# A nanobody against a DUF3168 domain-containing protein

Target, a DUF3168 domain-containing protein from Betaproteobacteria: MADPLAWEMALTRAEFLRLLPVAVGDAPFRIDGDGIVSNGGPPPWRIRLEDRPPRAFGPVGIPVLAVTLEVDADGAARDAFIARFLLGYQRAGG

Starting nanobody, numbered sequentially along the chain: QVQLVESGGGLAQAGGSLRLSCAASGRTSSIYMTAWFRQPPGKEREFVAAGFWKSGSTYYADSVKGRFTISRDNAKNTVYLQMNSLKPEDTAVYYCAAVLRSPPRPLNPFAYWGQGTQVTVSS

Structure prediction before any mutation:
Amino acid sequence: MADPLAWEMALTRAEFLRLLPVAVGDAPFRIDGDGIVSNGGPPPWRIRLEDRPPRAFGPVGIPVLAVTLEVDADGAARDAFIARFLLGYQRAGG
Amino acid sequence: QVQLVESGGGLAQAGGSLRLSCAASGRTSSIYMTAWFRQPPGKEREFVAAGFWKSGSTYYADSVKGRFTISRDNAKNTVYLQMNSLKPEDTAVYYCAAVLRSPPRPLNPFAYWGQGTQVTVSS
């Protein structure tokens, strides 16, 4: 079993969800409260979301979302999923 | 805290080769994945290649598959991008970036970036 991965992202929950279909390769999923679970298809995965206090950036606040990802796969299949996922969220302000 | 420094850029002819280096320092044991991105003149930054630190798995953009190879030397904490069969459209500033394993929790997954190295490919 692979360890979970966790990041904080500078986006809202709504923005995270808007981007998620592409980030998971158009795999179907179900949203259940703070959890998101793949609807089958390899690999199985789960995401948990937690809204965090906004981070100050001058006079404005930047939204902060804590994201935990678990992927039920090993080796190259796990790595391929994670690469696609991270690239779906790689737009770091630039 | 991780610092990344790119090197090896320069001028090449179409069909030629260059090898870029990305030297990592600081808390490098936390690096999960290193990736190369490039920013062509007047265009948005785009993904080139990624390499997983432990497993050695690699992932490439379609535009560079078969021509570019990412590799690493863990003893030197350095990631390489071997660029063969260069084309004028490969002209860009090339950046390396790092994703760390979970803790600490940086604001975005690609939290650490180098300053970039210019690659120019002429016909």
């Amino acid at each position: 079993m692979a360890d979970p991965l966790a990041w904080e992202m500078a986006l809202t929950r709504a923005e995270f969800l808007r981007l998620l279909p592409v980030a998971v390769g158009d795999a179907p999923f179900r949203i259940d409260g703070d959890g998101i679970v793949s609807n089958g298809g390899p690999p199985p995965w789960r995401i948990r979301l937690e809204d965090r206090p906004p981070r100050a950036f001058g006079p404005v606040g930047i939204p902060v979302l804590a994201v935990t990802l678990e992927v039920d796969a090993d080796g190259a299949a796990r790595d391929a999923f994670i690469a696609r996922f991270l690239l779906g969220y790689q737009r770091a302000g630039g | 805290q991780v610092q990344l420094v790119e090197s090896g850029g320069g001028l090449a002819q179409a069909g030629g080769s260059l090898r870029l280096s990305c030297a990592a320092s600081g808390r490098t044991s936390s690096i999960y994945m290193t990736a190369w991105f490039r920013q062509p003149p007047g265009k948005e930054r785009e993904f080139v290649a990624a390499g997983f630190w432990k497993s050695g798995s690699t992932y490439y953009a379609d535009s560079v598959k078969g021509r570019f190879t990412i590799s690493r030397d863990n003893a030197k904490n350095t990631v390489y991008l071997q660029m063969n069969s260069l084309k004028p459209e490969d002209t860009a500033v090339y950046y390396c970036a790092a994703v760390l394993r979970s803790p600490p929790r940086p604001l975005n997954p690609f939290a650490y970036w180098g300053q970039g190295t210019q690659v120019t490919v002429s016909s």

All structures and binding effects here were computed rather than measured, and could be mistaken.

## The aromatic residues and the target's helix

The first candidate changed F to V at position 52, S to W at 102 and F to L at 110. With these, the binder was predicted to bind far less tightly than the starting design, which remained the working design. No reliable pose emerged. Binder F52, in CDR2, had rested on target D79, I82 and A83, and F110, in CDR3, on L86, L87 and Q90. Smaller side chains may have left that helix poorly covered.

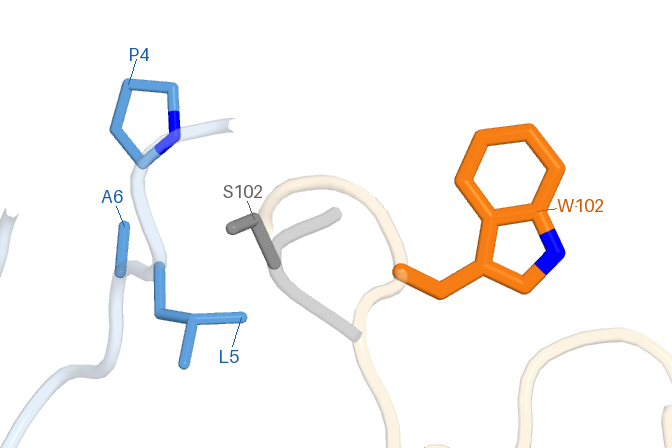
S to W at 102 near target P4, L5 and A6, overlaid on the earlier pose, with the old side chain gray, the new one orange and the target blue. Throughout, dashed lines are the polar contacts of just the one model drawn; some don't hold up in repeat predictions, and the text doesn't count them.

Changing Y to A at position 32, Y to F at 59 and L to I at 107 weakened predicted binding. The binder's Y32, in CDR1, had covered target L5 and I82, which alanine could not reach. I107 formed backbone hydrogen bonds with target M9 and A10 but lost leucine's packing on R55 and V64. F59 stayed on the helix, leaving L87 for D79 and A80.

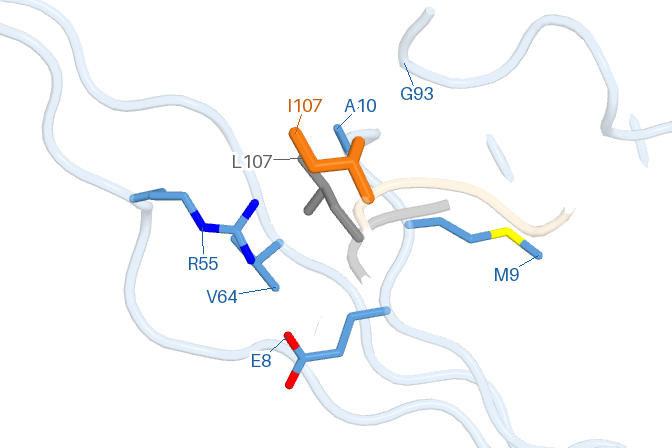
L to I at 107 beside target M9, A10, R55 and V64.

The candidate with Y to E at position 32, F to M at 52 and S to Y at 57 bound less tightly than the working design in the prediction. Binder E32 gained a salt bridge with target R78, but sat near the like-charged D79 and gave up tyrosine's hydrophobic contacts. M52 no longer reached target A83, and Y57 lost serine's hydrogen bond to D79.

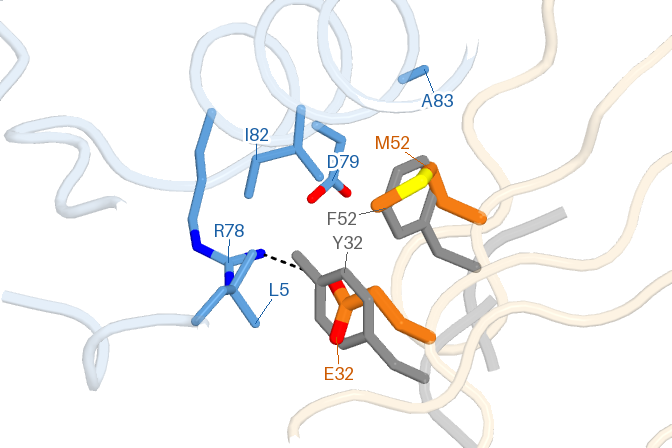
Y to E at 32 and F to M at 52 among target L5, R78, D79, I82 and A83.

With L to N at position 107 and F to I at 110, the modelled binder appeared to hold less tightly. It also docked differently: N107 made a backbone hydrogen bond with target A6, and I110 lay on E8 instead of the helix. The original hydrophobic side chains may have helped fix the orientation.

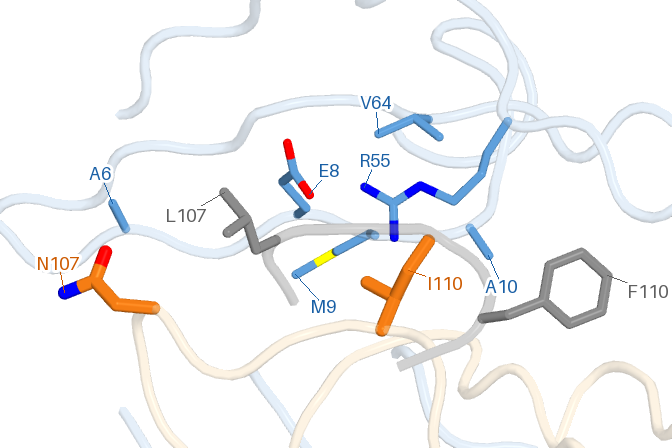
L to N at 107 and F to I at 110 near target A6, E8, A10 and R55, with the old binder overlaid on the new pose.

## CDR3 along the target's strand

The next candidate changed S to T at position 55, L to R at 100, P to G at 104 and A to G at 111. This strengthened predicted binding, and it became the working design. Binder T55 kept the hydrogen bond to target D79 and added packing, plausibly through its extra methyl group. R100 hydrogen-bonded through its backbone to target W7, which leucine had only grazed. Neither glycine made steady contact, and no single change could be credited.

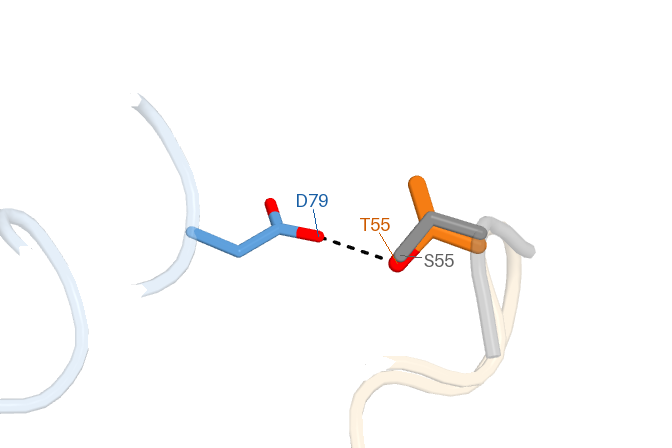
S to T at 55 beside target D79.

The variant with P to S at position 103, G to P at 104 and G to A at 111 was predicted to bind more tightly and became the working design. The last two changes were reversions, leaving S103 as the only new residue. Binder P103 had leaned on target A6 and W7. Serine instead paired with A6 backbone to backbone, as R101 now did too. Unlike proline, serine has a backbone NH to donate, which probably helped CDR3 lie along the strand.

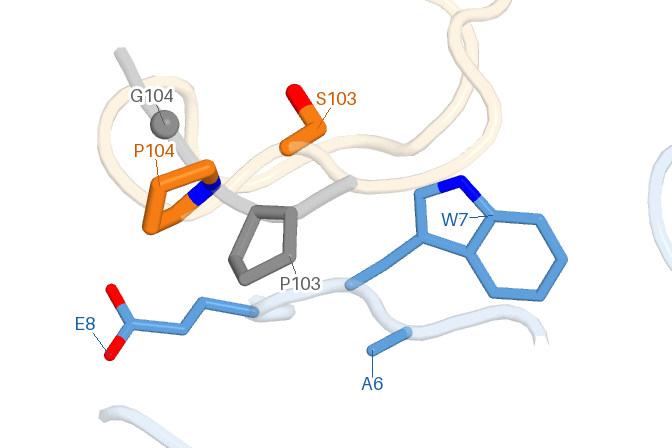
P to S at 103 and G to P at 104 along target A6, W7 and E8.

With S to E at position 57, S to L at 103, P to R at 104 and F to I at 110, the binder was expected to bind far less tightly. It found no dependable pose, so any explanation is tentative. Glutamate put a negative charge where binder S57 had hydrogen-bonded to the acidic target D79, and isoleucine removed the ring that covered target L86 and Q90.

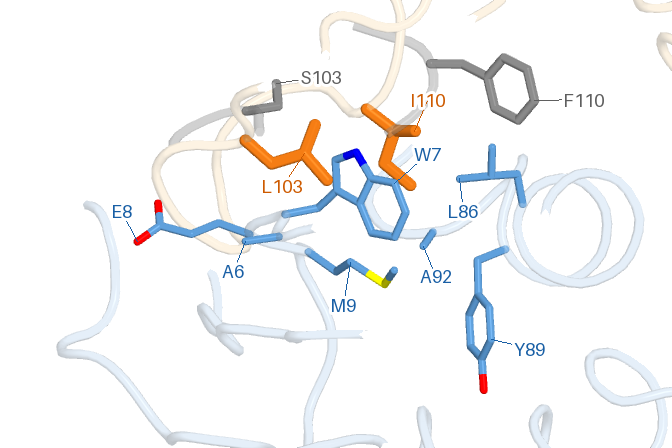
S to L at 103 and F to I at 110 near target A6, W7, L86 and Y89, overlaid on the earlier pose.

Changing F to G at position 52, R to Y at 101 and P to G at 104 sharply weakened predicted binding. The complex could not be placed reliably. Glycine stripped away the binder's ring over target D79, I82 and A83. Binder R101, although close to the like-charged target R78, had hydrogen-bonded to the backbone of P4 and packed on L5, roles tyrosine may not have filled.

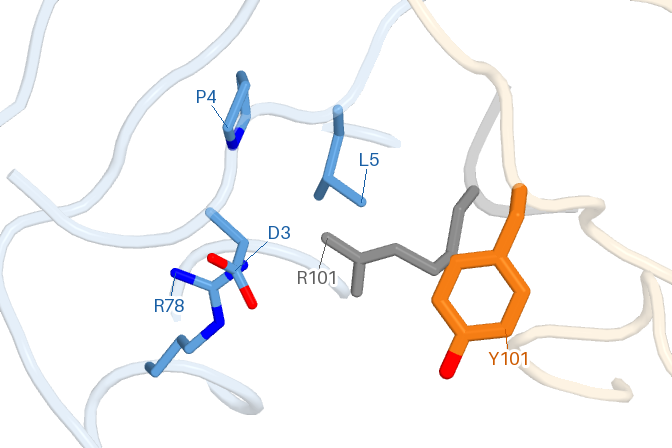
R to Y at 101 near target D3, P4, L5 and R78, overlaid on the earlier pose.

The candidate with R to V at position 101 and L to M at 107 bound less tightly than the working design in the model. Binder V101 only brushed target L5, A6 and W7, without arginine's hydrogen bonds. M107 paired with the backbone of target E8, while binder P106 took over the packing on A10, R55 and V64. This suggested that the loop had slipped along the strand.

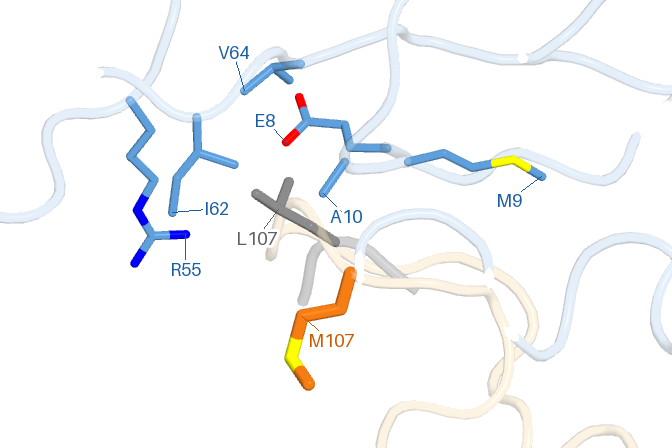
L to M at 107 beside target E8, A10, R55 and V64.

## Where the helix and strand meet the binder's loops

With T to K at position 55 and P to L at 109, the binder was predicted to bind far less tightly. Binder K55 formed a salt bridge with target D79 but approached the positive R78. L109 kept proline's contacts with target W7, M9 and L86 and added Y89. Elsewhere, binder V99 left target W7, R101 lost its pairing with A6, and E44 lost its salt bridge with R91. The larger side chains may have unsettled the fit.

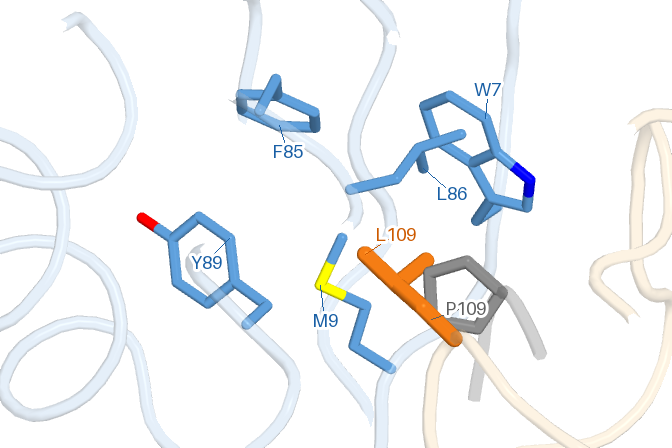
P to L at 109 among target W7, M9, L86 and Y89.

Changing F to L at position 52, P to S at 106, L to M at 107 and F to H at 110 greatly weakened computed binding. No trustworthy pose remained. Both of the binder's phenylalanines on the target helix were replaced at once, and polar histidine was probably a poor partner for target L86.

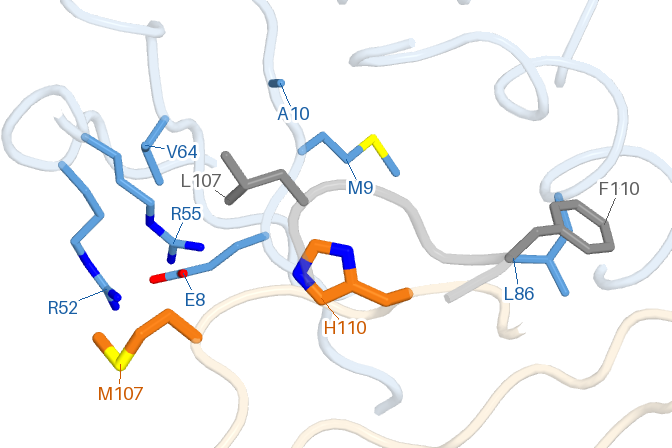
L to M at 107 and F to H at 110 near target A10, R55, V64 and L86, overlaid on the earlier pose.

The variant with M to F at position 33, R to L at 100, P to F at 104 and P to I at 109 was predicted to bind far less tightly than the working design. Its docking was uncertain. Binder M33 and P109 had both touched target L86, so bulkier replacements may have crowded that spot.

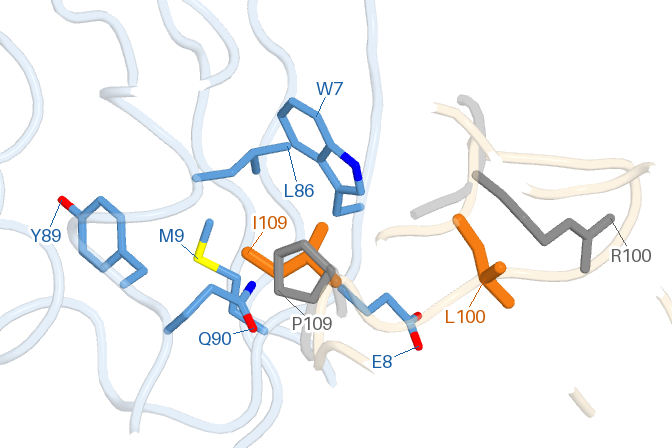
P to I at 109 and R to L at 100 near target W7, M9, L86 and Q90, overlaid on the earlier pose.

## The middle of CDR3

With W to S at position 53 and P to G at 104, the modelled binder appeared to bind more tightly, and this became the working design. Binder P104 had only skimmed target E8 and R55. Glycine's backbone hydrogen-bonded to R55, while binder R105 lost its own bond there, so the freer backbone may have let the loop settle differently. Neither residue at binder position 53 touched the target steadily, and the contacts did not explain its share.

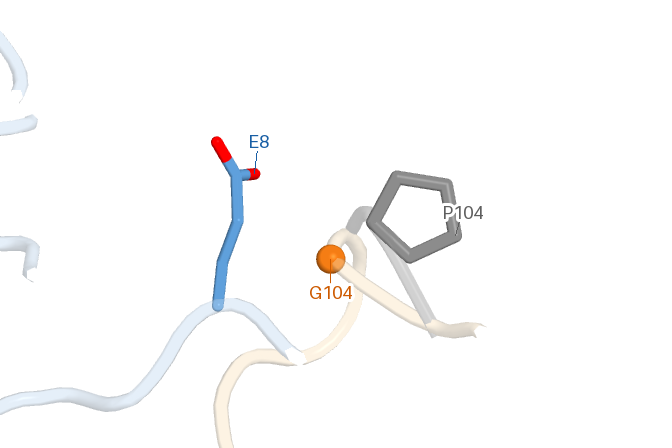
P to G at 104 beside target E8.

Changing R to L at position 100 and G to P at 104 weakened predicted binding. Binder L100 kept the backbone hydrogen bond to target W7, so that bond did not need arginine. P104 lost the bond to target R55, which returned to binder R105, and S103 stopped pairing with target E8. Glycine may have suited this loop better, although proline had been part of an earlier gain.

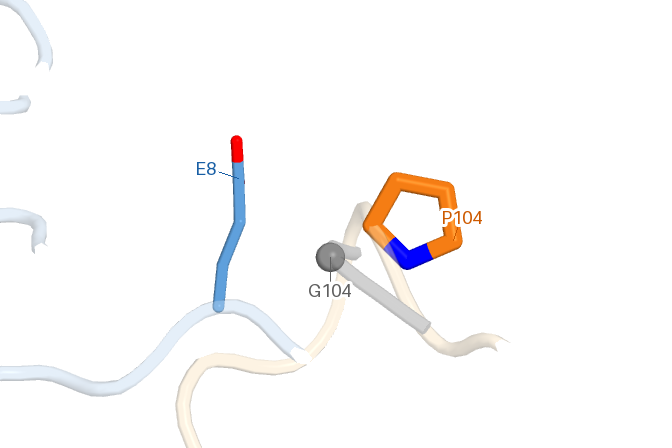
G to P at 104 beside target E8.

The candidate with R to I at position 100 and S to F at 102 was computed to bind less tightly than the working design. Binder I100 also kept the bond to target W7, and F102 extended serine's packing on A6 to P4. Binder N108 traded a hydrogen bond to target A10 for one to Q90. The contacts offered no clear reason for the decline.

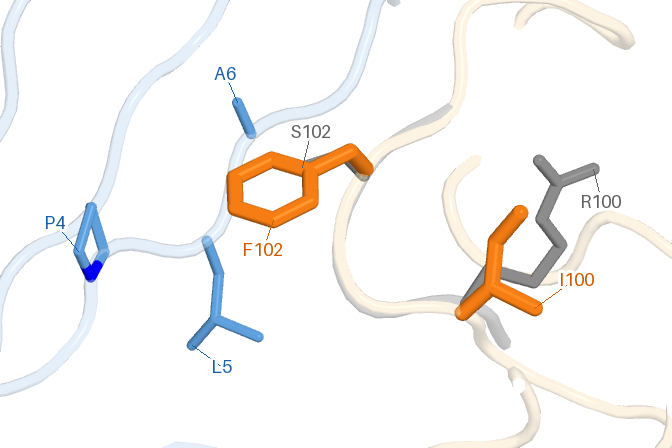
S to F at 102 and R to I at 100 near target P4, L5 and A6.

With F to G at position 52 and S to Y at 103, the binder was expected to bind far less tightly. Again no credible pose was found. The binder's ring over target I82 and A83 was gone, and a bulky tyrosine may have disturbed the pairing that S103 had made with target A6 and E8.

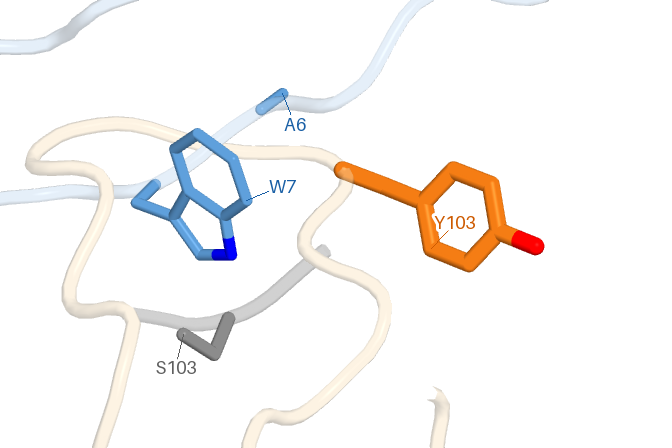
S to Y at 103 near target A6 and W7, overlaid on the earlier pose.

## The hydrophobic patches and their rim

Changing V to L at position 99, S to K at 102 and L to I at 107 severely weakened predicted binding. The binder had no well-defined placement. Its V99 had fitted against target W7 and L86, where leucine may have been too long. Isoleucine branches closer to the backbone than leucine and may again have missed target R55 and V64.

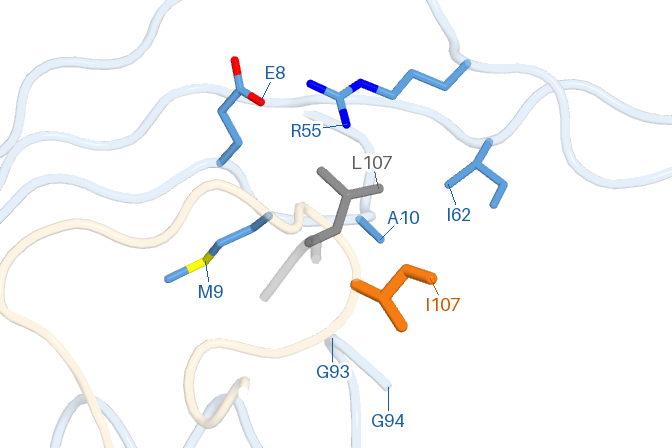
L to I at 107 near target E8, M9, A10 and R55.

The variant with F to E at position 52, N to T at 108 and P to K at 109 was predicted to bind far less tightly than the working design. No pose was convincing. Binder E52 would have faced the like-charged target D79, and K109 the hydrophobic W7, M9 and L86. Shorter threonine may also have missed asparagine's hydrogen bonds to the backbone of target A10 and A92.

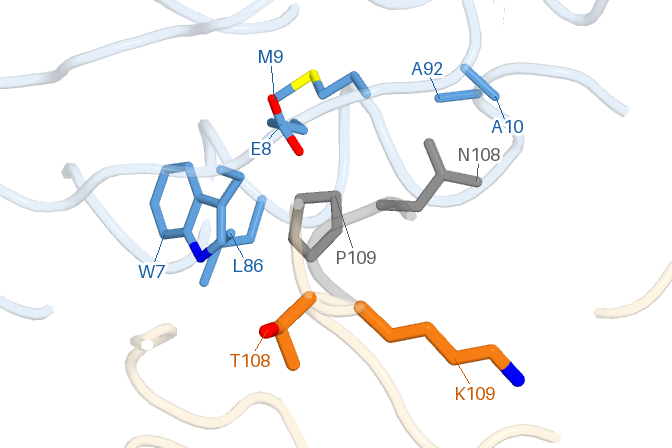
N to T at 108 and P to K at 109 near target W7, M9, A10, L86 and A92, overlaid on the earlier pose.

With M to I at position 33, T to R at 55, Y to M at 59 and G to K at 104, the modelled binder appeared to bind far less tightly. Binder I33 only grazed target L86. R55 of the binder, like lysine before it, formed a salt bridge with target D79 while nearing R78. M59 kept only target A83, losing tyrosine's hydrogen bonds to the backbone of A76 and A80. K104 retained the backbone bond to target R55, so the losses probably lay mainly along the helix.

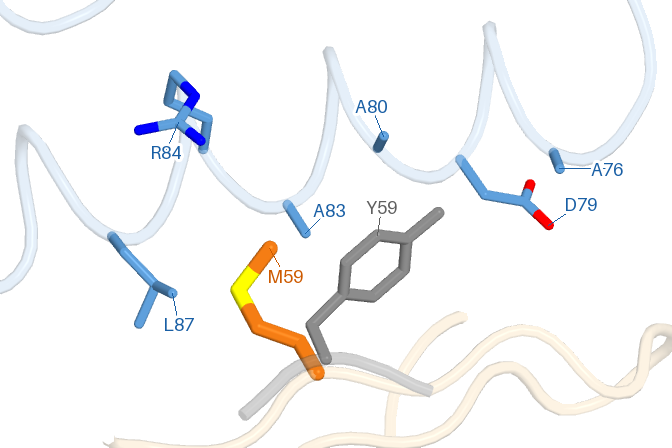
Y to M at 59 along target A76, D79, A80 and A83.

## What the target wants from a binder

The best design overall carried W to S at position 53, S to T at 55, L to R at 100, P to S at 103 and P to G at 104. It was predicted to bind far more tightly than the starting nanobody, with a confidently modelled interface.

Final sequence: QVQLVESGGGLAQAGGSLRLSCAASGRTSSIYMTAWFRQPPGKEREFVAAGFSKTGSTYYADSVKGRFTISRDNAKNTVYLQMNSLKPEDTAVYYCAAVRRSSGRPLNPFAYWGQGTQVTVSS

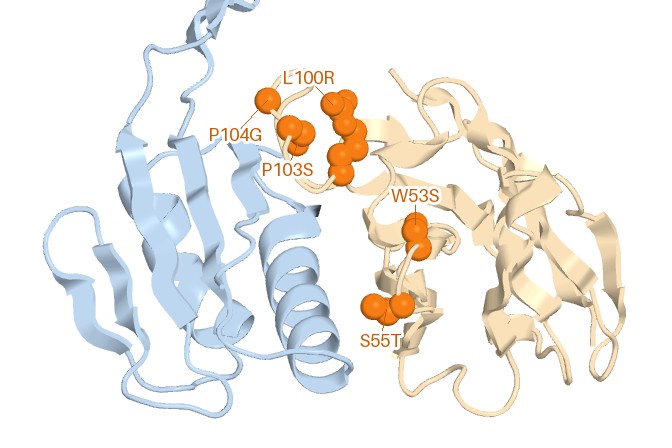
The final complex, with the target pale blue, the binder pale orange and the side chains that differ from the start as orange spheres.

Most changes were tested in groups, so preferences at single positions are inferences. On the target's helix, the predictions favor aromatic cover: binder F52 over I82 and A83, F110 over L86, L87 and Q90, Y32 across L5 and I82, and Y59 with its hydroxyl available to the helix backbone. Framework F37 and F47, never varied, also covered target L87. Target D79 appears best served by small hydroxyl side chains, binder T55 and S57.

Along the target's strand, the predictions favor a CDR3 that can hydrogen-bond through its backbone, with serine at 103 and, less certainly, glycine at 104. They favor keeping binder R101 against target P4 and L5, L107 against A10, R55 and V64, and N108 bonded to the backbone of A10 and A92. Compact V99 and P109, with flexible M33, suit the hydrophobic patch around target L86. Arginine at binder position 100 fared better than hydrophobic replacements, for reasons the contacts left open.

The predictions argue against replacing either phenylalanine at 52 or 110, adding bulk at 99, 102, 103 or 109, and placing charges beside target R78 and D79, where each new salt bridge came with a like charge nearby.